A phenylalanine lies at the heart of this site on the Sushi domain-containing protein of the spider Araneus ventricosus. The starting design, a 77-residue minibinder, meets its ring with both a strand and a helix. All complexes described here are modeled, so structures and binding outcomes alike are predictions rather than measurements.

Target sequence: MTDSAFPITPTEPTTFYCPFPTKEQIPNGRYFYRAPEHTNWKMAPENYPLRFRCSRGFVKKGAVTSVCRDSRWTRSIPKCLAMKCTDPPALLNGSYTLDNGENHPLTIGTKVIYTCDPGYHLHNFADSVTCTLNWDDNDVFWNGTTPGCIFK

Starting design: QDKLEYLFESESGRKYLIIIKKGATEEEALNNVYLLGEDGKYDENSKNKFSSKEELQEVKDVIKDIFKDPDFKKLFQ

Backbone model:
């Protein structure tokens, strides 16, 4: 056993790890994973899945999961895209403009401002609706009452 | 054997350990969440230490996603 106990070669650890994605790599997103029994909170172990999710108000585009293999994640990090409202409600005998310009996306916070045609006036108190996040359902809607245009 | 552990880092940068016992409901899992210290340690005093209503909702959403995960269902069938 003398010098025959001397290492044949230095060996690499038998477990491969993957670095968790940085905040910059998944803007508006996060991930979770099942921890191994002997938890390594700094790196994900070989063969464990990393599951992606987006922050509220964002929609995931791309992979739902990735698996750590050979110190690399098997799938690309998904994108988290801002949610958009549908086309604004129409106003009979009137029209609308967007507070952030005609070609701007209909994202959360976009305000629709209504104006009646000549000869009509607004029926109620509000002249606008705003693209708003519904926290409970994690979706977007036009918040406010669409006004009416009443003939003078 | 009788539990699964999940790590989640919130948008604020806080790290949570979610411990789900076999047969637990989503609500029971939500009551078994530990805030991890900078050293990765936790104890009963770190249980359910959410910083805001929004962060609590983040954790609820993660638990829903875990319960829908095919790997979770497979392990606890």
């Amino acid at each position: 056993m003398t010098d025959s106990a001397f290492p044949i070669t230095p060996t690499e650890p038998t477990t491969f790890y993957c670095p968790f994605p940085t905040k910059e790599q998944i803007p508006n997103g996060r991930y979770f994973y099942r921890a191994p029994e002997h938890t390594n909170w700094k790196m994900a172990p070989e063969n464990y899945p990393l599951r992606f999710r987006c922050s509220r108000g964002f929609v995931k585009k791309g992979a739902v999961t990735s698996v750590c293999r050979d110190s690399r994640w098997t799938r690309s990090i998904p994108k988290c895209l801002a949610m958009k409202c549908t086309d604004p409600p129409a106003l009979l005998n009137g029209s609308y403009t967007l507070d952030n310009g005609e070609n701007h996306p209909l994202t959360i916070g976009t305000k629709v401002i209504y104006t009646c045609d000549p000869g009509y006036h607004l029926h109620n108190f509000a002249d606008s609706v705003t693209c708003t996040l519904n926290w409970d359902d994690n979706d977007v809607f036009w918040n406010g009452t669409t006004p009416g245009c009443i003939f003078k | 054997q009788d539990k699964l552990e999940y790590l989640f880092e919130s948008e604020s940068g806080r790290k949570y350990l979610i411990i789900i016992k076999k047969g637990a409901t989503e609500e029971e899992a939500l009551n078994n969440v530990y805030l991890l210290g900078e050293d990765g340690k936790y104890d009963e005093n770190s249980k359910n230490k959410f910083s805001s209503k929004e962060e609590l909702q983040e954790v609820k959403d993660v638990i829903k996603d875990i319960f829908k995960d095919p790997d979770f269902k497979k392990l606890f069938q």

That phenylalanine is target F32. The binder's first strand pairs with the backbone of target Y33 and A35, while its second helix covers F32 and reaches target R53, R56 and W135. Every replacement below is in the binder.

## Trial 1: P70→A

Binder P70 sits in a loop and has no lasting contact with the target. With alanine there, predicted binding is about the same. A70 makes no steady contact either, which probably explains the indifference, although binder E11 gains a salt bridge to target R30. The starting design stays.

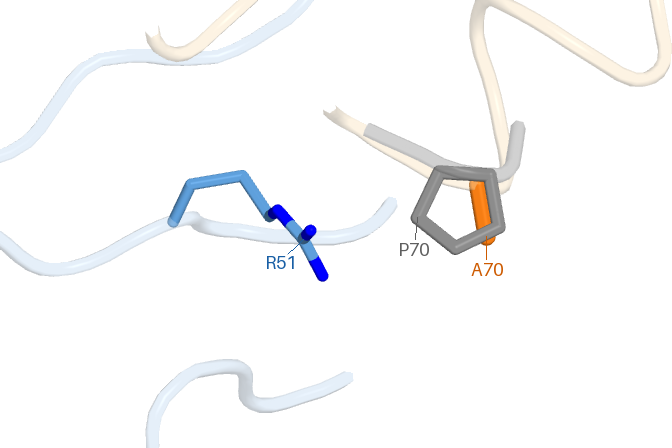
P70→A near target R51, with the old side chain gray, the new one orange and the target residue blue. These views use one predicted model apiece and draw its polar contacts as dashes; the description keeps to bonds found in a majority of the models.

## Trial 2: Y6→H and Q57→M

Y6, on the first strand, rests against target F32, Y33 and R34, while Q57, on the second helix, lies against target R56 and W135. The variant is expected to be a much weaker binder and is dropped. It has no reliable placement on the target. Losing the tyrosine's broad surface is a plausible cause, but the two replacements cannot be separated.

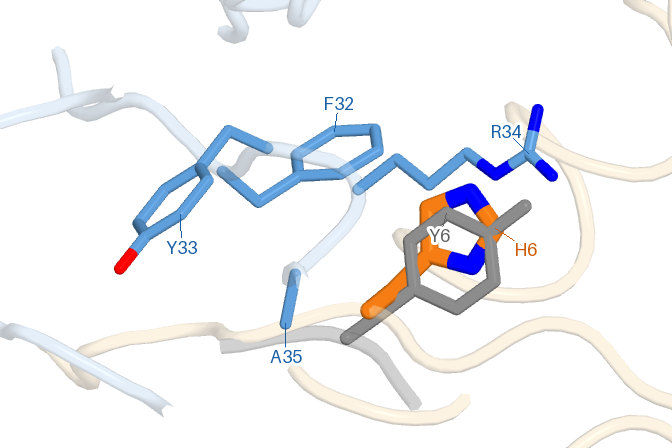
Y6→H beside target F32, Y33, R34 and A35.

## Trial 3: Y6→E, L36→F and D65→Y

Y6 contacts target F32 through R34, and loop residue L36 touches target W41. Helix residue D65 meets target F32 and forms a salt bridge with R53. The combination is computed to be strongly unfavorable and is discarded. No trustworthy arrangement emerges, perhaps because aromatic packing and a charge pair disappear together.

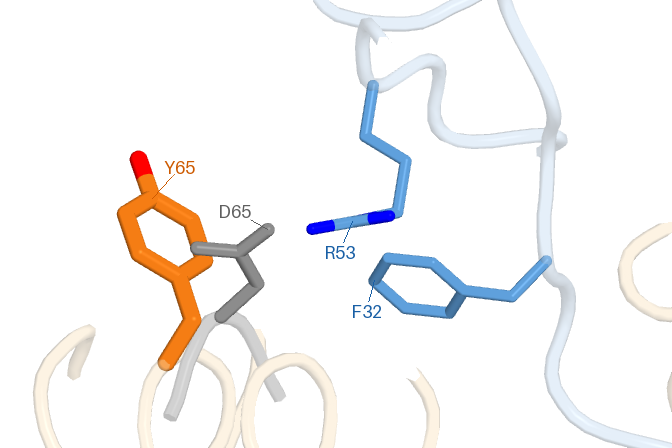
D65→Y with target F32 and R53, the variant superimposed on the earlier design's pose.

## Trial 4: L7→Q

L7 pairs its backbone with target Y33 and leans on target Y33 and W41. The glutamine version is expected to be a stronger binder and becomes the best design so far.

Q7 keeps the pairing, lies against target Y33 and A35, and hydrogen bonds to both the backbone and side chain of target T39. Its amide seems to satisfy polar groups that leucine cannot. Elsewhere, binder K3 gains a salt bridge to target E37 and binder E38 a backbone hydrogen bond to target N40, while binder E54 leaves target W135.

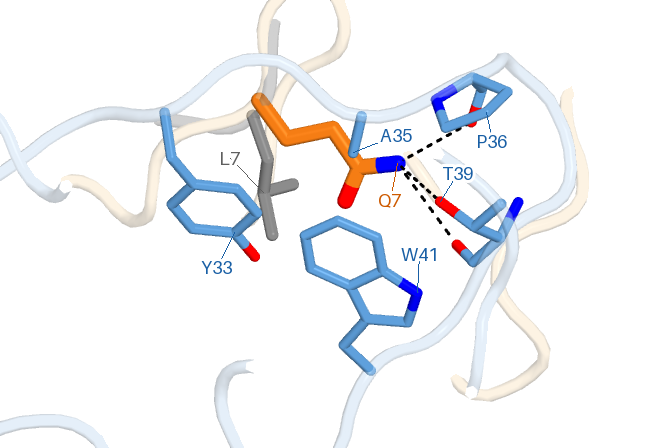
L7→Q among target Y33, A35, P36, T39 and W41.

## Trial 5: Q7→Y and Q57→Y

Q7 holds the hydrogen bonds to target T39, and Q57 touches target R56 and W135. The pair is computed to be roughly neutral and is not kept. Y7 retains the strand pairing but loses T39, and Y57 finds no steady partner. New packing of binder L4 on target R34 and binder F8 on target R30 may compensate.

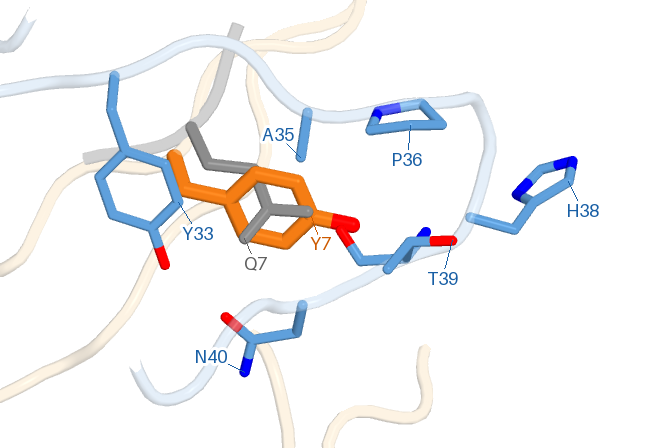
Q7→Y with target Y33, A35, T39 and their neighbors.

## Trial 6: I66→M

I66, on the second helix, sits against target F32. Methionine is computed to be unfavorable, so isoleucine stays. M66 still reaches the ring, but the links from binder K3 to target E37 and from binder Q7 to the target T39 side chain disappear. A branched, less flexible side chain may seat the helix better.

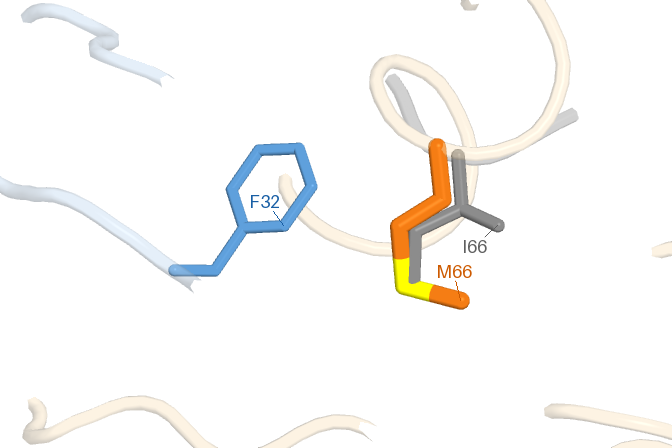
I66→M next to target F32.

## Trial 7: L17→F and E38→D

In the best design so far, L17 on the second strand touches target E37, and loop residue E38 has its backbone hydrogen bond to target N40. Expected binding hardly moves, and neither replacement is retained. F17 adds contact with target P36, but D38 only grazes N40 and binder K3 loses its salt bridge, so gains and losses may cancel.

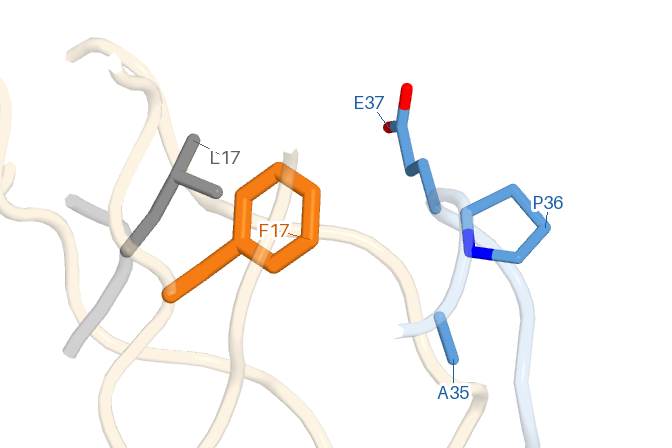
L17→F alongside target A35, P36 and E37.

## Trial 8: L75→Y

L75, on the third helix, just brushes target R34. The replacement is computed to make little difference, and leucine remains. Tyrosine does settle against R34, as aromatic rings often do with arginine, but the extra contact apparently adds little.

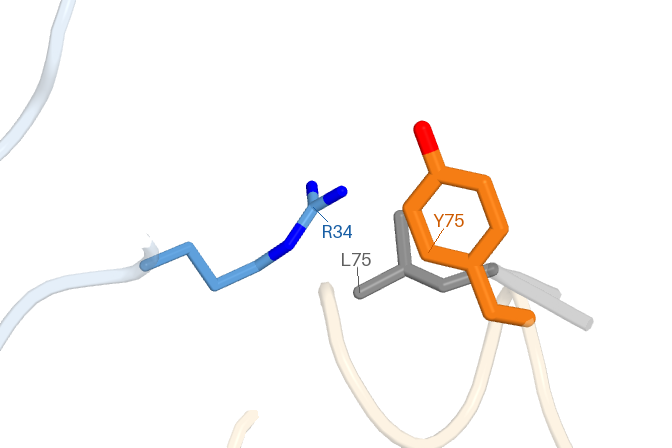
L75→Y beside target R34.

## Trial 9: E9→L, D39→Y and V62→N

Strand residue E9 has a salt bridge and a backbone hydrogen bond to target R30. Loop residue D39 skims target N40, and helix residue V62 covers target F32 and R53. The variant is expected to bind about equally well and is set aside.

L9 now pairs with the backbone of target Y31, N62 hydrogen bonds to target R30, and Y39 grazes target W41. The longer strand pairing may offset the lost salt bridge and hydrophobic contact.

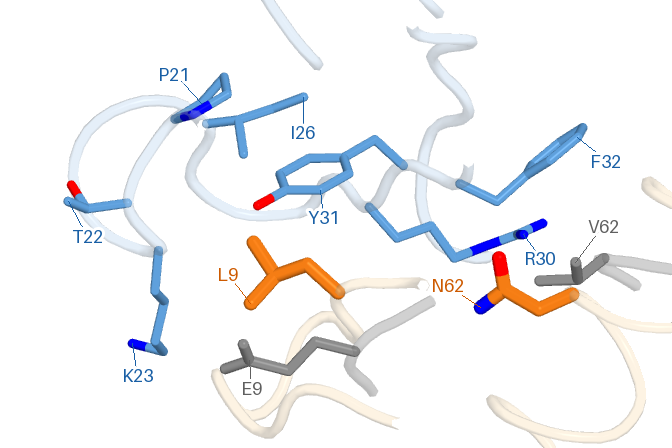
E9→L and V62→N with target residues including K23, R30, Y31 and F32.

## Trial 10: L4→F

L4, early in the first strand, has only glancing contact with target R34. Phenylalanine is computed to be neutral and is not adopted. Its ring lies against R34, suggesting again that more packing on this arginine buys little.

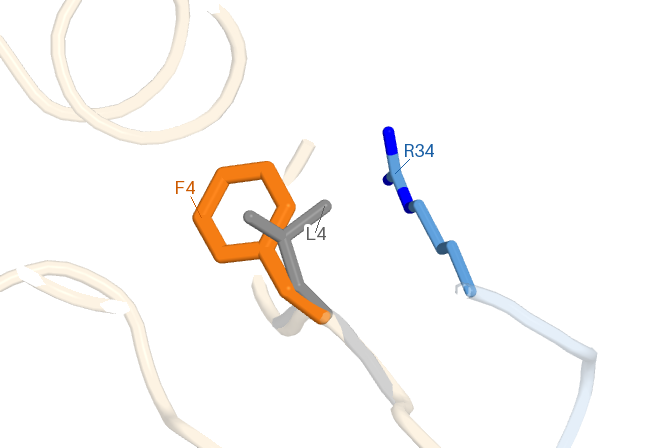
L4→F next to target R34.

## Trial 11: Q1→Y and E9→S

Q1, at the binder's tip, scarcely reaches target R34, while E9 pairs its charge with target R30. Predicted binding is essentially unchanged, and neither is carried forward. Y1 stays peripheral, and S9 keeps the backbone hydrogen bond without the salt bridge, which therefore looks dispensable here.

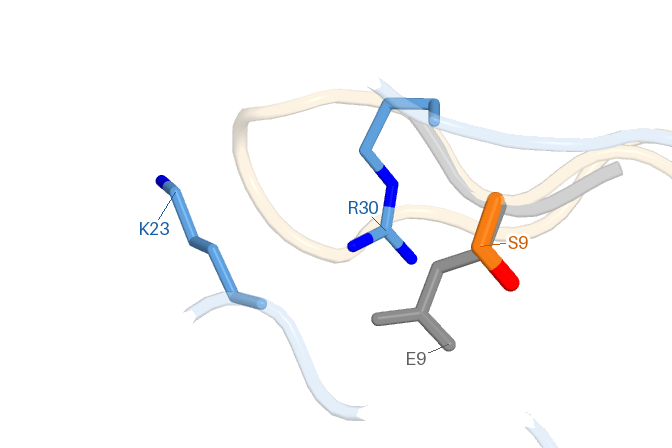
E9→S with target K23 and R30.

## Trial 12: E54→R and Q57→Y

On the second helix, E54 currently has no stable target contact, and Q57 rests on target R56 and W135. Together the replacements are computed to be favorable, giving a new best design so far.

R54 lies against target W135, while Y57 stays on R56 and hydrogen bonds to target D136, although binder D65 loses its salt bridge. Arginine suits a tryptophan ring, so better coverage of this loop is a likely reason. Y57 had no steady contact in trial 5, so its role may depend on its companions.

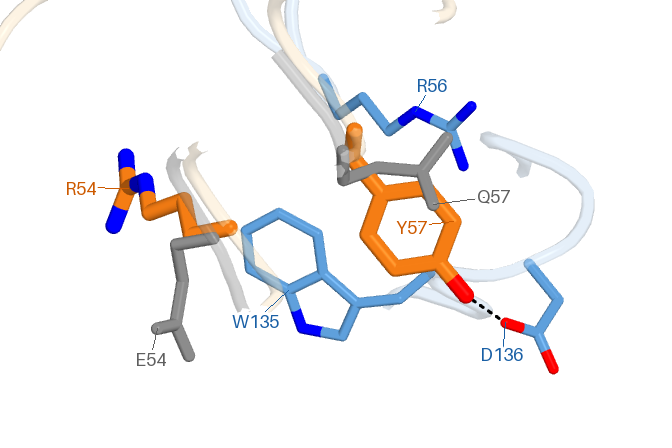
E54→R and Q57→Y near target R56, W135 and D136.

## Trial 13: E5→Y, Q7→Y and K15→E

E5 pairs with the backbone of target A35 and sits near the like charge of target E37. Q7 hydrogen bonds to target Y33 and T39, and second-strand K15 to target Y33 and N40. This variant is expected to be a weaker binder and is dropped.

Both tyrosines preserve the backbone pairing, but Y7 loses the glutamine's side-chain hydrogen bonds and E15 disengages. Those losses probably outweigh any relief of repulsion. Q7→Y was part of a neutral pair earlier, so it cannot simply take the blame.

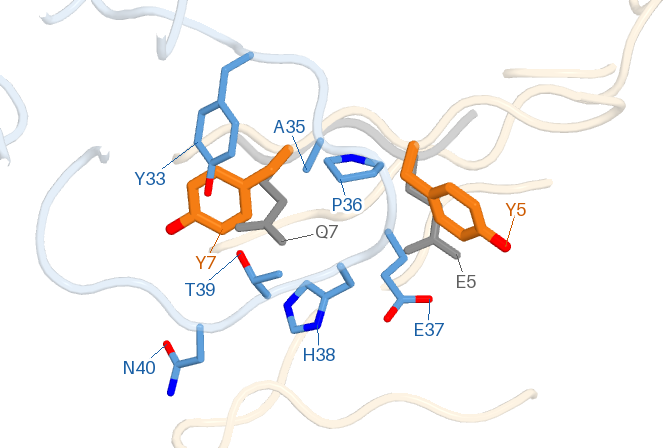
E5→Y and Q7→Y with target Y33 and the loop from A35 to N40.

## Trial 14: F8→I, S12→D and E58→V

Strand residue F8 lies on target R30 and F32. Loop residue S12 lightly touches target K23, as helix residue E58 does target R53. The result is expected to be a stronger binder, and all three replacements enter the best design so far.

I8 keeps both partners, V58 joins it on target R30, and D12 has no steady contact. Binder E9 gains backbone pairing with target Y31 and a salt bridge to target K23. Compact side chains may let the strands pair further, though no single replacement can be credited.

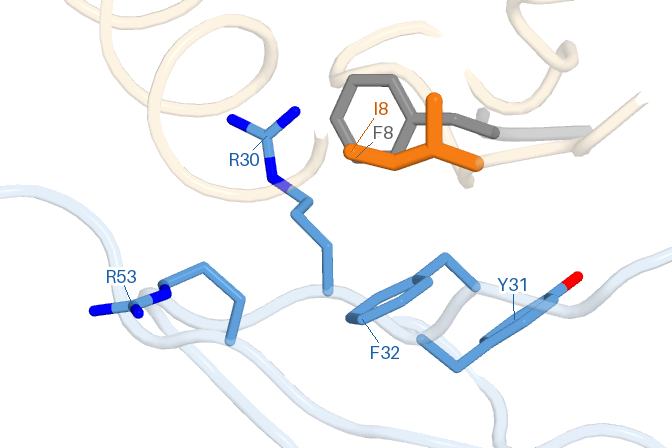
F8→I among target R30, Y31, F32 and R53.

## Trial 15: Y6→E, Q7→M and V58→H

Y6 now rests on target Y33 and R34, Q7 hydrogen bonds to target Y33 and T39, and V58 touches target R30. The set is computed to be unfavorable and is not kept.

E6 bonds to the backbone of target R34 but leaves Y33. M7 keeps its packing and strand pairing without the amide's hydrogen bonds. H58 contacts target R30 and R53, while binder I8 loses R30. Weaker anchoring of the first strand is a reasonable explanation.

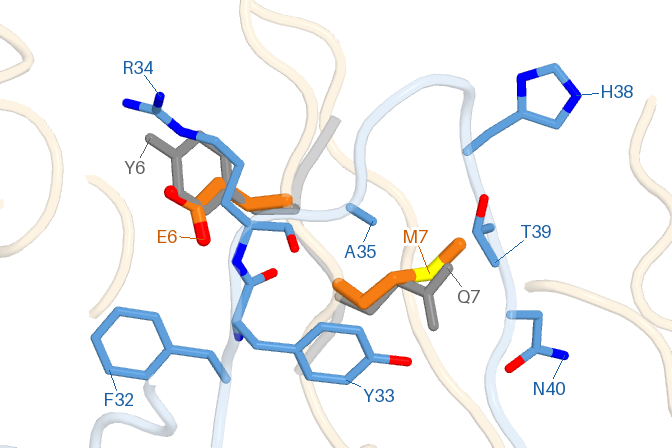
Y6→E and Q7→M with target residues including Y33, R34, T39 and N40.

## Trial 16: Y6→M and L36→Q

Y6 lies against target Y33 and R34, and L36 against target N40. A much weaker binder is expected, so both original residues stay. No dependable complex is available to explain why, though the loss of the Y6 ring is again a suspect.

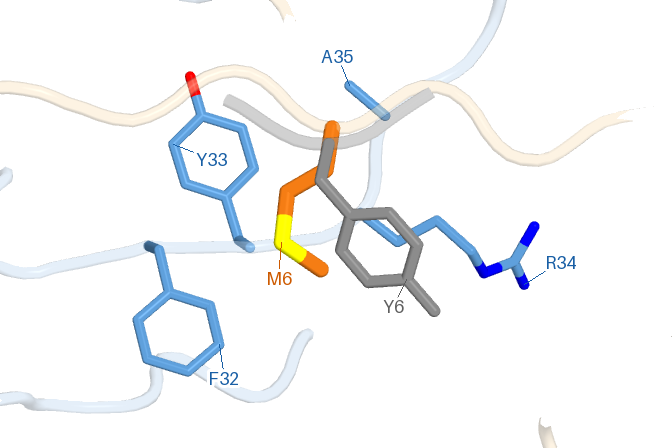
Y6→M with target F32 through A35, the variant overlaid on the earlier design's pose.

## Trial 17: D39→N, V62→F and D69→Y

D39 grazes target H38, V62 sits on target F32 and R53, and loop residue D69 forms a salt bridge with target R51. These replacements are computed to be highly unfavorable and are discarded.

The binder docks differently, with N39 out of steady contact, F62 just reaching target R30, and Y69 against target R34 and R51. Phenylalanine may be too bulky for the space beside F32, and the lost salt bridge could add to the cost.

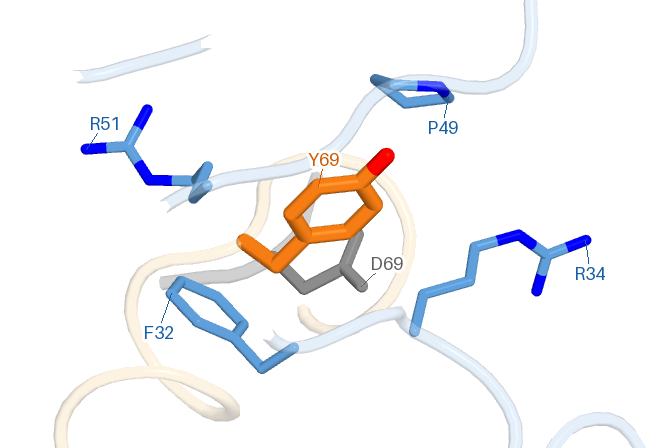
D69→Y with target F32, R34, P49 and R51, the old binder superimposed on the new pose.

## Trial 18: S10→W, R54→Y and D65→Q

S10, on the first strand, makes a backbone hydrogen bond to target K23. R54 hydrogen bonds to target N28 and S55 and rests on W135, while D65 bonds to target R51 and pairs its charge with R53. The variant is expected to be a far weaker binder and is dropped. It cannot be placed with confidence, possibly because it adds bulk while removing polar links along the helix.

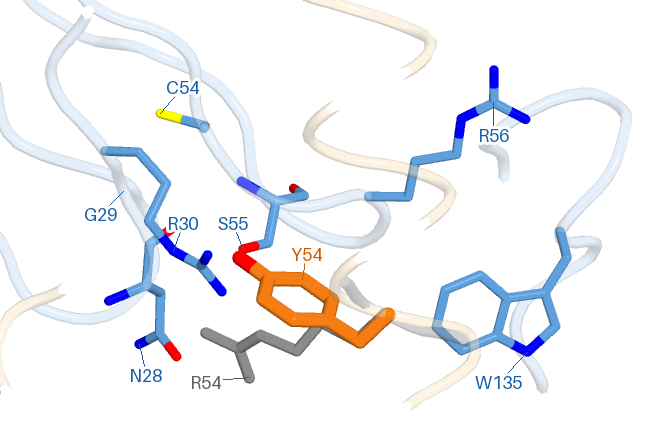
R54→Y with target residues including N28, R30, S55 and W135, the variant overlaid on the earlier design's pose.

## The final design and what the target wants

The overall best is the design from trial 14: QDKLEYQIESEDGRKYLIIIKKGATEEEALNNVYLLGEDGKYDENSKNKFSSKRELYVVKDVIKDIFKDPDFKKLFQ

It carries L7→Q, F8→I, S12→D, E54→R, Q57→Y and E58→V. Its interface is modeled with confidence, and it is expected to be a much stronger binder than the start.

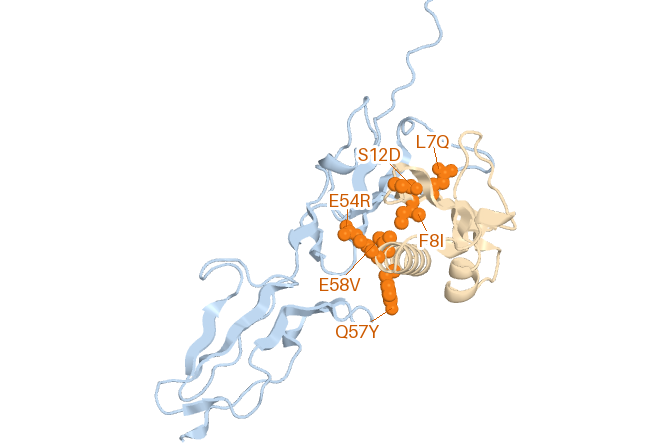
The final complex, with the target pale blue, the binder pale orange and side chains that differ from the start as orange spheres.

The predictions favor a binder strand whose positions 5, 7 and 9 pair with the backbone of target A35, Y33 and Y31. Along it they favor tyrosine at 6, glutamine at 7 to reach target T39, and a hydrophobic residue at 8 over target R30 and F32. Of the retained replacements, only the glutamine is tested alone.

On the binder's second helix, they favor compact, branched side chains at 58, 62 and 66 against target R30 and F32, with arginine at 54 and tyrosine at 57 around target W135 and D136. Binder aspartates 61, 65 and 69 complement target R56, R53 and R51.

They argue against replacing binder Y6, since every variant lacking it is predicted to be weaker, though always with other replacements present. They also discourage methionine at 66 and combinations that add bulky aromatics while removing the salt bridges at 65 or 69. Extra aromatic packing on target R34 from positions 4 or 75 brings no predicted gain.